The target is a glutaredoxin family protein from Nakamurella, possibly a single domain of it.

Target sequence: MTLFTRTGCHLCEDARRVVAQVSADCGEMWREVDVDDDPEDRAEYGDLVPVVLVDDVVHGYHTVEAAALRAALGY

Starting nanobody, numbered sequentially along the chain: QVQLQESGGGLVQAGGSLRLSCAASGSGLNIELMGWYRQAPGKQRELVAHSFIDGTTYYADSVKGRFTISRDNAKNTVYLQMNSLKPEDTAVYYCNALVPGRGGEYQVYWGQGTQVTVSS

Here is the predicted structure of the unmutated complex.
Amino acid sequence: MTLFTRTGCHLCEDARRVVAQVSADCGEMWREVDVDDDPEDRAEYGDLVPVVLVDDVVHGYHTVEAAALRAALGY
Amino acid sequence: QVQLQESGGGLVQAGGSLRLSCAASGSGLNIELMGWYRQAPGKQRELVAHSFIDGTTYYADSVKGRFTISRDNAKNTVYLQMNSLKPEDTAVYYCNALVPGRGGEYQVYWGQGTQVTVSS
């Protein structure tokens, strides 16, 4: 899983907790990426953060639900 | 490398209490999330409680009001205070830890588990 975030993003804190919980529950690795570290990420995702990718495909943005994310990972 | 060691399991009568401990060992630990899970024979492993490094906690509905998670960041240790224990709480209890690595990657480490048995 990949979670795109930005400094000062309130929704990103909630999304991080959901992703962290699902990662801990299922044993799935994840990576957090600050969109401001790359101009292309900023252009693509900056207004959509938080963005969750599963297998490099956008699963969701702004909000994420643990049950839906777990299902997308095959759990 | 992070190693987790659970302790405090055992046999207790219904209505009793136990306190579980899970100590994480390793250099330079910045543990984002520590949690407790349990697995009864013939059942799926279930989440009991999580404690985030910022103090945010989560409890499964089946243990709310009876169990309390706490952590000591200085000792890299998480605790589970289990009160008003029921036979349904009988399980192997596992600790895990979510640890950030290089490049923003997060890894999950598991302990080996400790048996909790609640007799009627």
């Amino acid at each position: 899983m990949t979670l795109f975030t930005r400094t000062g993003c309130h929704l990103c804190e909630d999304a991080r907790r959901v992703v962290a919980q699902v990662s801990a529950d299922c044993g799935e690795m994840w990576r957090e990426v600050d969109v401001d570290d790359d101009p292309e990420d900023r252009a693509e995702y900056g207004d959509l953060v938080p963005v969750v990718l599963v297998d490099d495909v956008v699963h969701g943005y702004h909000t994420v639900e643990a049950a839906a994310l777990r299902a997308a990972l095959g759990y | 490398q992070v190693q987790l060691q659970e302790s405090g399991g055992g046999l207790v009568q219904a209505g009793g209490s136990l306190r579980l401990s899970c100590a994480a060992s390793g250099s330079g630990l910045n543990i984002e999330l520590m949690g407790w899970y349990r697995q009864a024979p013939g059942k799926q492993r279930e989440l009991v409680a999580h404690s985030f490094i910022d103090g945010t906690t989560y409890y499964a509905d089946s243990v709310k009001g009876r169990f309390t998670i706490s952590r000591d960041n200085a000792k890299n240790t998480v605790y589970l205070q289990m009160n008003s224990l029921k036979p349904e709480d009988t399980a192997v209890y596992y600790c895990n830890a979510l640890v950030p690595g290089r490049g923003g990657e997060y890894q999950v480490y598991w302990g080996q588990g400790t048996q909790v048995t609640v007799s009627s």

Every structure and effect described here was computed by prediction rather than measured.

## Design 1: Leu33Ile

Put simply, Leu33Ile made the binder stick far less tightly in the prediction. Leu33, in CDR1, had rested against Ala20 on a target helix, and isoleucine gave no reliable pose. Both are hydrophobic, so branching closer to the backbone may have spoiled the fit.

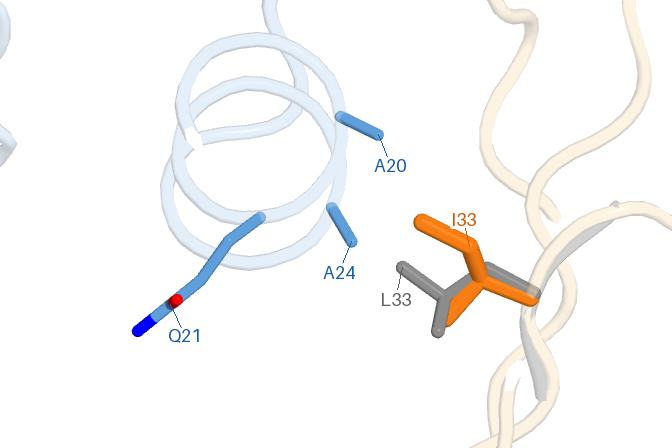
Leu33Ile overlaid on the earlier pose near Ala20, Gln21 and Ala24, with the old side chain gray, the new one orange and target residues blue. Dashes in these pictures mark polar contacts in a single prediction; the text goes by what most predictions agree on, which may be fewer bonds.

## Design 2: Gly103Met

Here Gly103Met kept predicted binding about steady. This CDR3 glycine only grazed the target's Arg31 and Glu32, and methionine merely brushed Arg31, while binder Thr56 lost contact with target Arg17. The change was not kept.

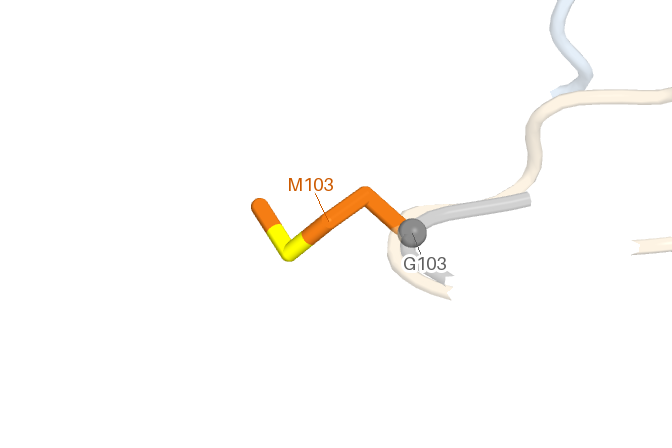
Gly103Met, with no target residue close enough to draw.

## Design 3: Tyr106Arg

With Tyr106Arg, predicted binding went down sharply. Tyr106, in CDR3, had lain against Trp30 on a target strand and formed a backbone-to-backbone hydrogen bond with it. Arginine left the binder without a convincing placement, suggesting that the starting interface relied on this ring.

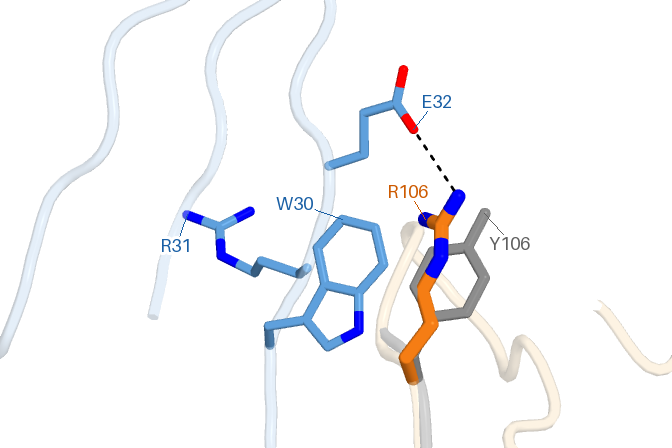
Tyr106Arg beside target Trp30, Arg31 and Glu32.

## Design 4: Tyr106Phe/Val108Ser

Tyr106Phe/Val108Ser was predicted to make the binder stick much less tightly. Phenylalanine kept the ring that met target Trp30 but lacked its hydroxyl, and serine replaced a valine that skimmed target Ser23 and Ala24. No dependable pose emerged, and either change could have been responsible.

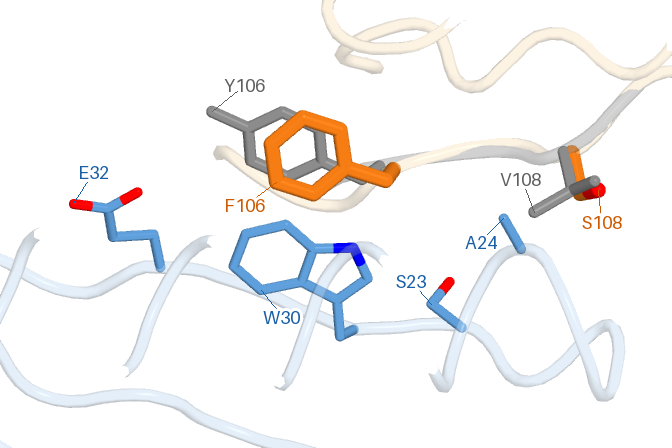
Tyr106Phe/Val108Ser overlaid on the earlier pose near target Ser23, Ala24, Trp30 and Glu32.

## Design 5: Leu33Gln/Tyr106Phe

Here Leu33Gln/Tyr106Phe lowered modelled binding greatly, leaving the pose uncertain. A polar amide is plausibly a poorer partner than leucine for the methyl group of target Ala20, but the tyrosine against target Trp30 changed too.

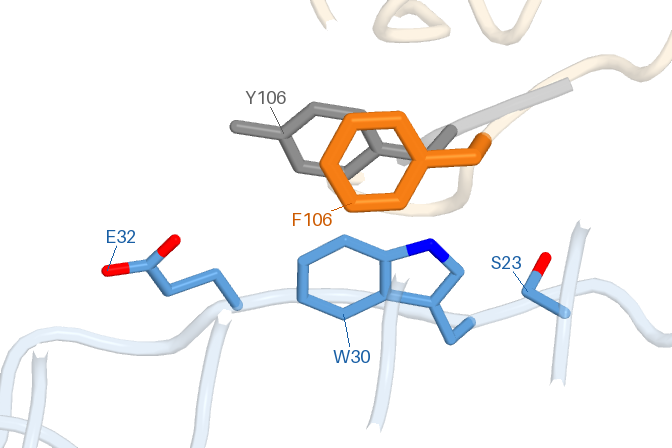
Tyr106Phe overlaid on the earlier pose near target Ser23, Trp30 and Glu32.

## Design 6: Asp54Tyr/Thr56Ile

When Asp54Tyr/Thr56Ile was made, predicted binding fell steeply. Both CDR2 residues had met the target's Arg17, Asp54 through a salt bridge and Thr56 through packing. The variant found no trustworthy pose. Losing the negative charge is a plausible cause, though it was not tested alone.

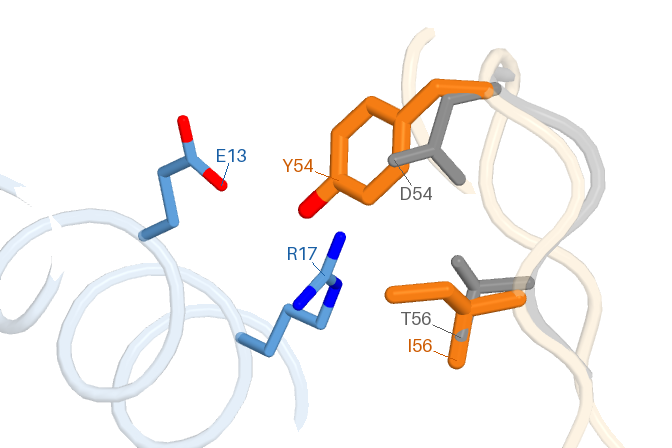
Asp54Tyr/Thr56Ile overlaid on the earlier pose near target Glu13 and Arg17.

## Design 7: Phe52Thr

Put simply, Phe52Thr made the modelled binder hold on far less tightly. The CDR2 ring had pressed against target Arg17, and with threonine the complex could not be placed reliably. A small side chain probably cannot replace the broad face that a ring offers arginine.

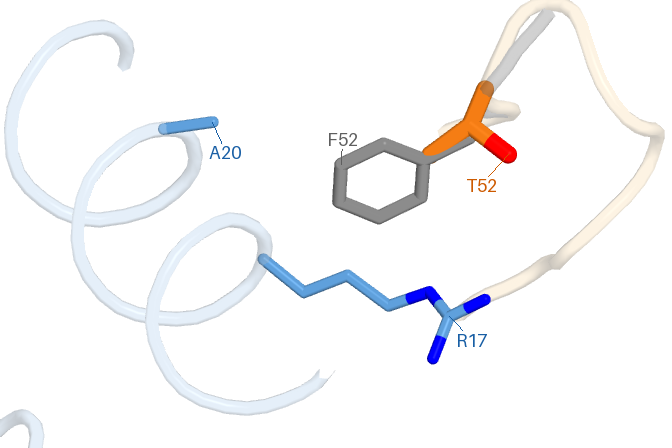
Phe52Thr overlaid on the earlier pose near target Arg17 and Ala20.

## Design 8: Tyr58His

Here Tyr58His left predicted binding roughly unchanged. Tyr58, in CDR2, had no lasting target contact, and histidine only just reached target Gln21. Binder Tyr37 lost its hydrogen bond to the backbone of target Asp25, and binder Thr56 slipped off target Arg17. The starting sequence remained the working design.

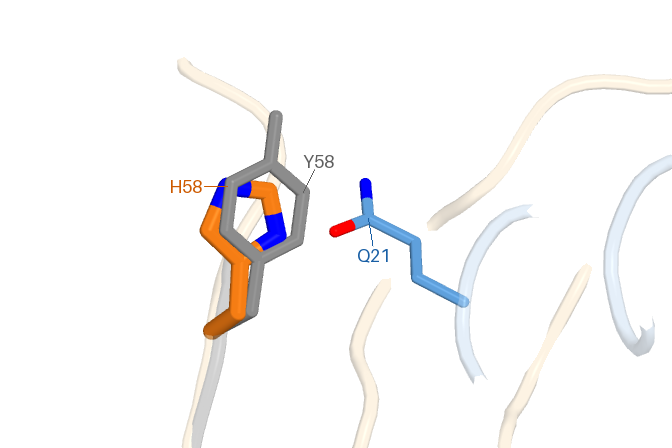
Tyr58His beside target Gln21.

## Design 9: Leu33Met/Tyr106Trp

With Leu33Met/Tyr106Trp, expected binding dropped a long way, and no clear pose formed. The changes put a longer chain where leucine had met target Ala20 and a larger ring where tyrosine had met target Trp30. Staying hydrophobic and aromatic was apparently not enough.

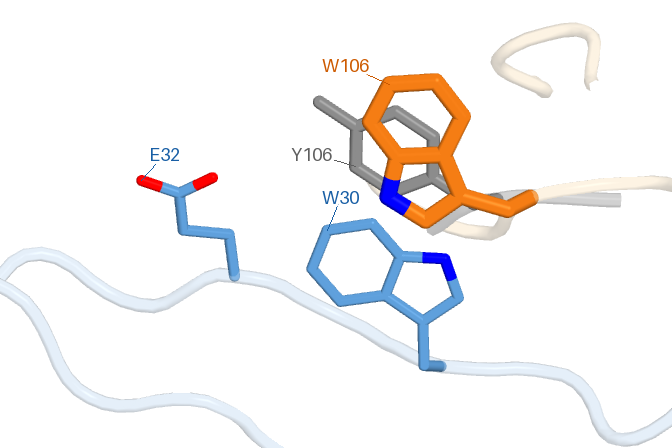
Tyr106Trp beside target Trp30 and Glu32.

## Design 10: His50Arg/Glu105Ile

His50Arg/Glu105Ile made the binder stick more tightly in the prediction. In CDR2, Arg50 kept histidine's packing against target Gln21 and added a salt bridge to target Asp25. In CDR3, Ile105 lay against target Arg31, as glutamate had, and also reached target Met29. Either gain could have outweighed the loss of binder Tyr37's bond to the Asp25 backbone. This became the working design.

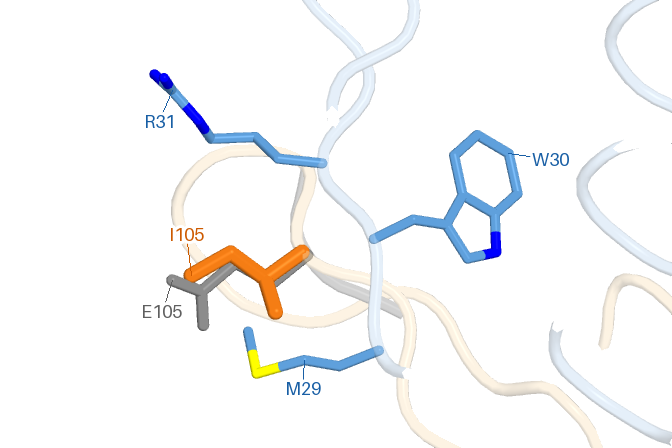
Glu105Ile beside target Met29, Trp30 and Arg31.

## Design 11: Asn96Thr/Tyr106Phe

Here Asn96Thr/Tyr106Phe lowered predicted binding. Asn96, in CDR3, had hydrogen-bonded to the backbone of target Ala24, whereas the shorter threonine made no stable contact. Phe106 preserved both interactions with target Trp30, and the binder's Glu32 gained contact with target Arg16. That points toward position 96, without clearing the phenylalanine.

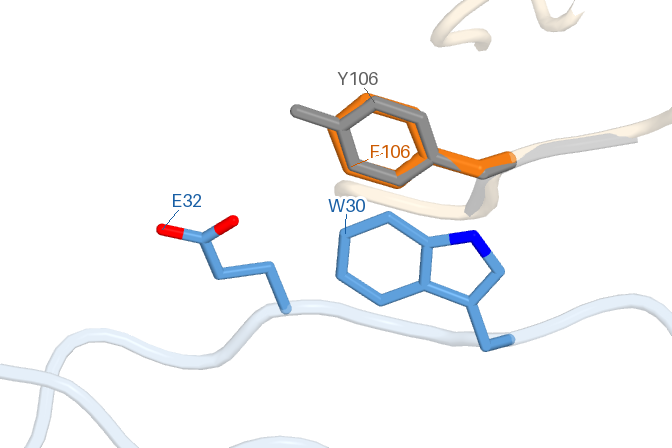
Tyr106Phe beside target Trp30 and Glu32.

## Design 12: Pro100Leu

When Pro100Leu was made, predicted binding went up. Neither residue touched the target consistently, but binder Phe52 gained packing against target Gln21, and the backbone of binder Gly103 formed a hydrogen bond to target Arg31. Removing proline's rigid ring may have let CDR3 settle differently. Leu100 joined the working design.

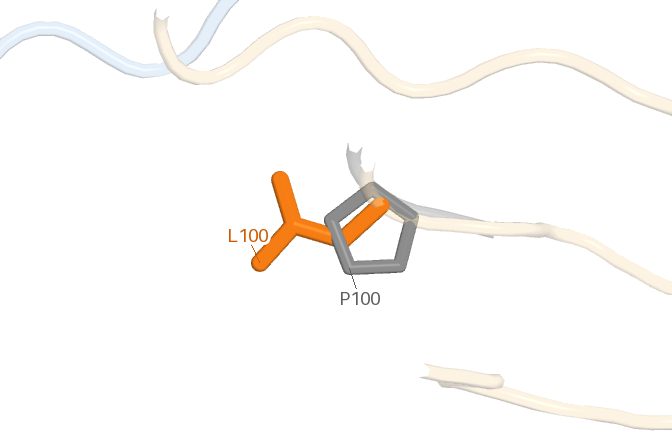
Pro100Leu, with no target residue near enough to draw.

## Design 13: Arg50His/Gly103Met

Put simply, Arg50His/Gly103Met loosened the binder's predicted grip. Histidine still met target Gln21 but lost the salt bridge to Asp25, while Met103 kept the backbone bond to target Arg31. Binder Leu33 and Phe52 also lost contact with target Ala24 and Gln21, respectively. Since Gly103Met alone had earlier been about neutral, losing arginine was the likelier cause.

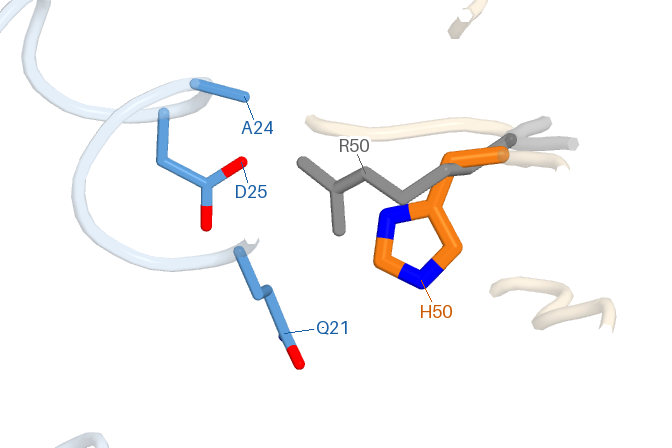
Arg50His beside target Gln21, Ala24 and Asp25.

## Design 14: Phe52Gln/Gln107Ile

Here Phe52Gln/Gln107Ile reduced computed binding markedly. Gln52 traded the ring's packing on target Arg17 and Gln21 for a hydrogen bond to Gln21, and Ile107 only grazed target Met29, where glutamine had packed. Binder Thr56 and Val108 also came away from target Arg17 and Ala24, respectively. The new bond apparently could not repay so much lost packing.

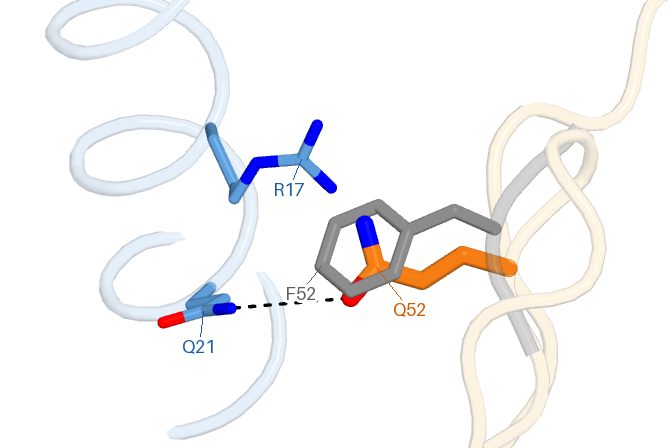
Phe52Gln beside target Arg17 and Gln21.

## Design 15: Arg50Ala

With Arg50Ala, predicted binding went down drastically, and no credible pose remained. Alanine has neither the charge to pair with target Asp25 nor the bulk to pack against Gln21. Histidine had supported a pose without the salt bridge, so filling this space probably mattered too.

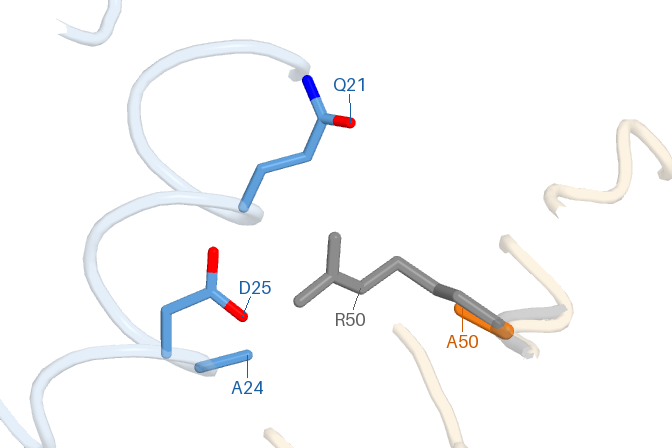
Arg50Ala overlaid on the earlier pose near target Gln21, Ala24 and Asp25.

## Design 16: Asn96Thr/Tyr106Ile

Asn96Thr/Tyr106Ile was predicted to make the binder stick far less tightly, with no settled pose. It removed the amide that bonded to target Ala24, along with a tyrosine that met target Trp30 and by now also hydrogen-bonded to target Glu32. Thr96 had kept a pose alongside Phe106, so isoleucine seems a poorer substitute for the ring.

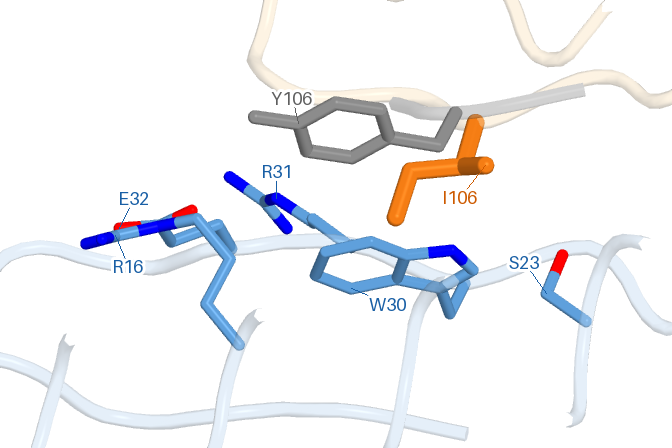
Tyr106Ile overlaid on the earlier pose near target Trp30, Arg31 and Glu32.

## Design 17: Ile105Leu/Tyr106Arg

Here Ile105Leu/Tyr106Arg held predicted binding about level. Leu105 touched target Met29 as well as Arg31. Arg106 kept both Trp30 interactions and formed a salt bridge with target Glu32, but sat near the like charge of target Arg16, and binder Leu33 lost contact with target Ala24.

Arginine's heavy cost in the starting sequence did not recur, perhaps because the accumulated changes or Leu105 supported it. Neither change was carried forward.

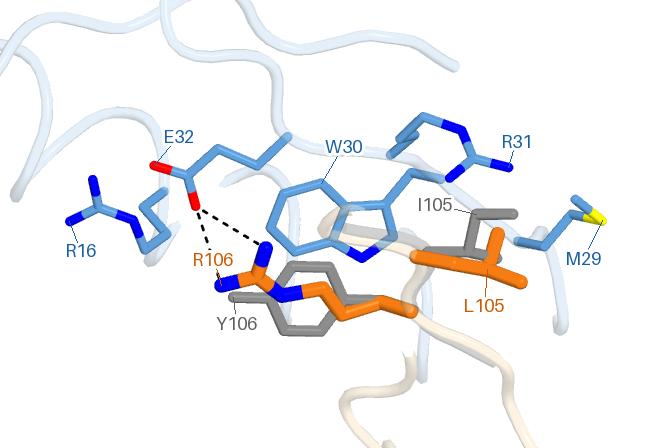
Ile105Leu/Tyr106Arg beside target Arg16, Met29, Trp30, Arg31 and Glu32.

## Design 18: Thr56Ser/Leu98Val

When Thr56Ser/Leu98Val was made, modelled binding rose. Ser56 only brushed target Arg17, where threonine had packed. In CDR3, Val98 kept leucine's contact with target Trp30 but exchanged Ala20 for Ala24. Binder Glu32 gained packing on target Arg16, and binder Val108 on target Ser23. The smaller side chains may have allowed closer seating, though their effects were not separated. Both entered the working design.

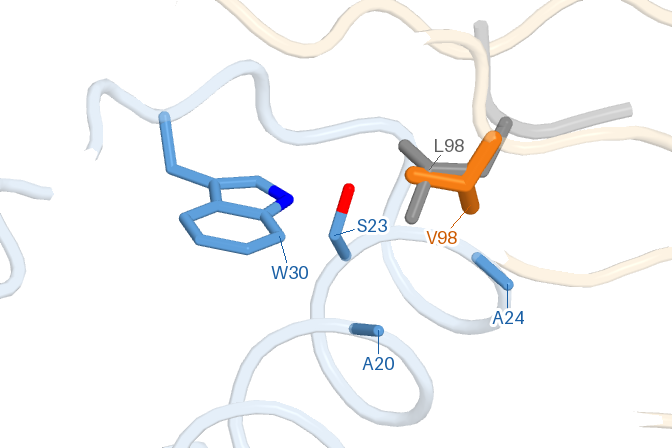
Leu98Val beside target Ala20, Ser23, Ala24 and Trp30.

## Design 19: Asn96Pro

Put simply, Asn96Pro made the binder stick less tightly in the model. Proline, which cannot donate a hydrogen bond, lost asparagine's link to the backbone of target Ala24, and binder Val108 left target Gly27. As with threonine, the missing bond is a likely cause, although proline may also have strained the backbone. Asn96 stayed.

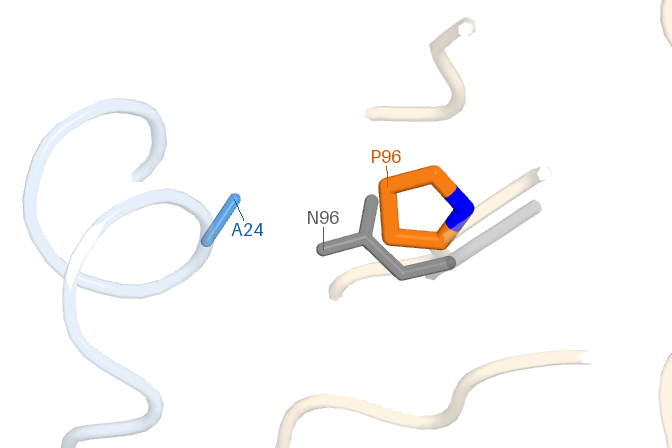
Asn96Pro beside target Ala24.

## What this target wants from a binder

The best design was Design 18, carrying His50Arg/Thr56Ser/Leu98Val/Pro100Leu/Glu105Ile. It had a confidently modelled interface and was predicted to bind far better than the starting nanobody.

Final sequence: QVQLQESGGGLVQAGGSLRLSCAASGSGLNIELMGWYRQAPGKQRELVARSFIDGSTYYADSVKGRFTISRDNAKNTVYLQMNSLKPEDTAVYYCNAVVLGRGGIYQVYWGQGTQVTVSS

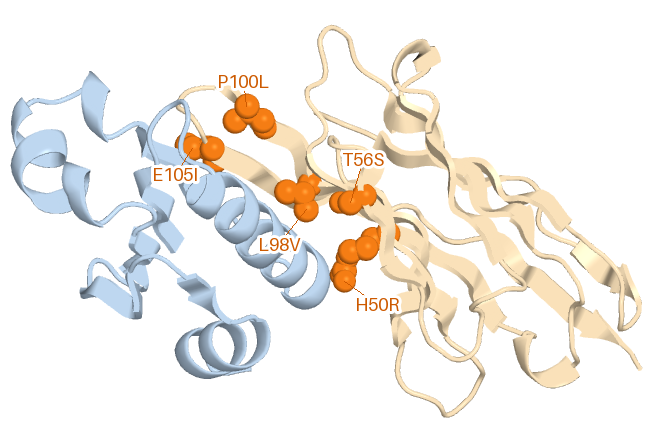
The final complex, with the target pale blue, the binder pale orange and side chains that differ from the start as orange spheres.

Along the target's helix, the predictions favored a charged partner at each end of the patch: binder Asp54 for Arg17, and binder Arg50 for Asp25, which also hydrogen-bonded to framework Tyr37. Between them, they favored close nonpolar packing, with binder Phe52 against Arg17, Leu33 across Ala20, Gln21 and Ala24, and Val98 against Ala24 and Trp30. Binder Asn96 supplied an amide for the Ala24 backbone.

Along the target's strand, they favored a CDR3 that bonds through its backbone, with Gly103, Gly104 and Tyr106 meeting target Arg31, Glu32 and Trp30, respectively. Ile105 lay against Arg31, and leucine there looked comparable. Tyrosine was the safest choice at binder position 106, with arginine tolerated only in an improved design that also carried Leu105. Leucine was preferred to proline at position 100, despite making no steady contact itself.

The predictions argued against shrinking Arg50, removing the Phe52 ring, or replacing Leu33 or Asn96. Even the closely related isoleucine was costly at position 33, while added bulk at the lightly engaged position 103 brought no predicted gain.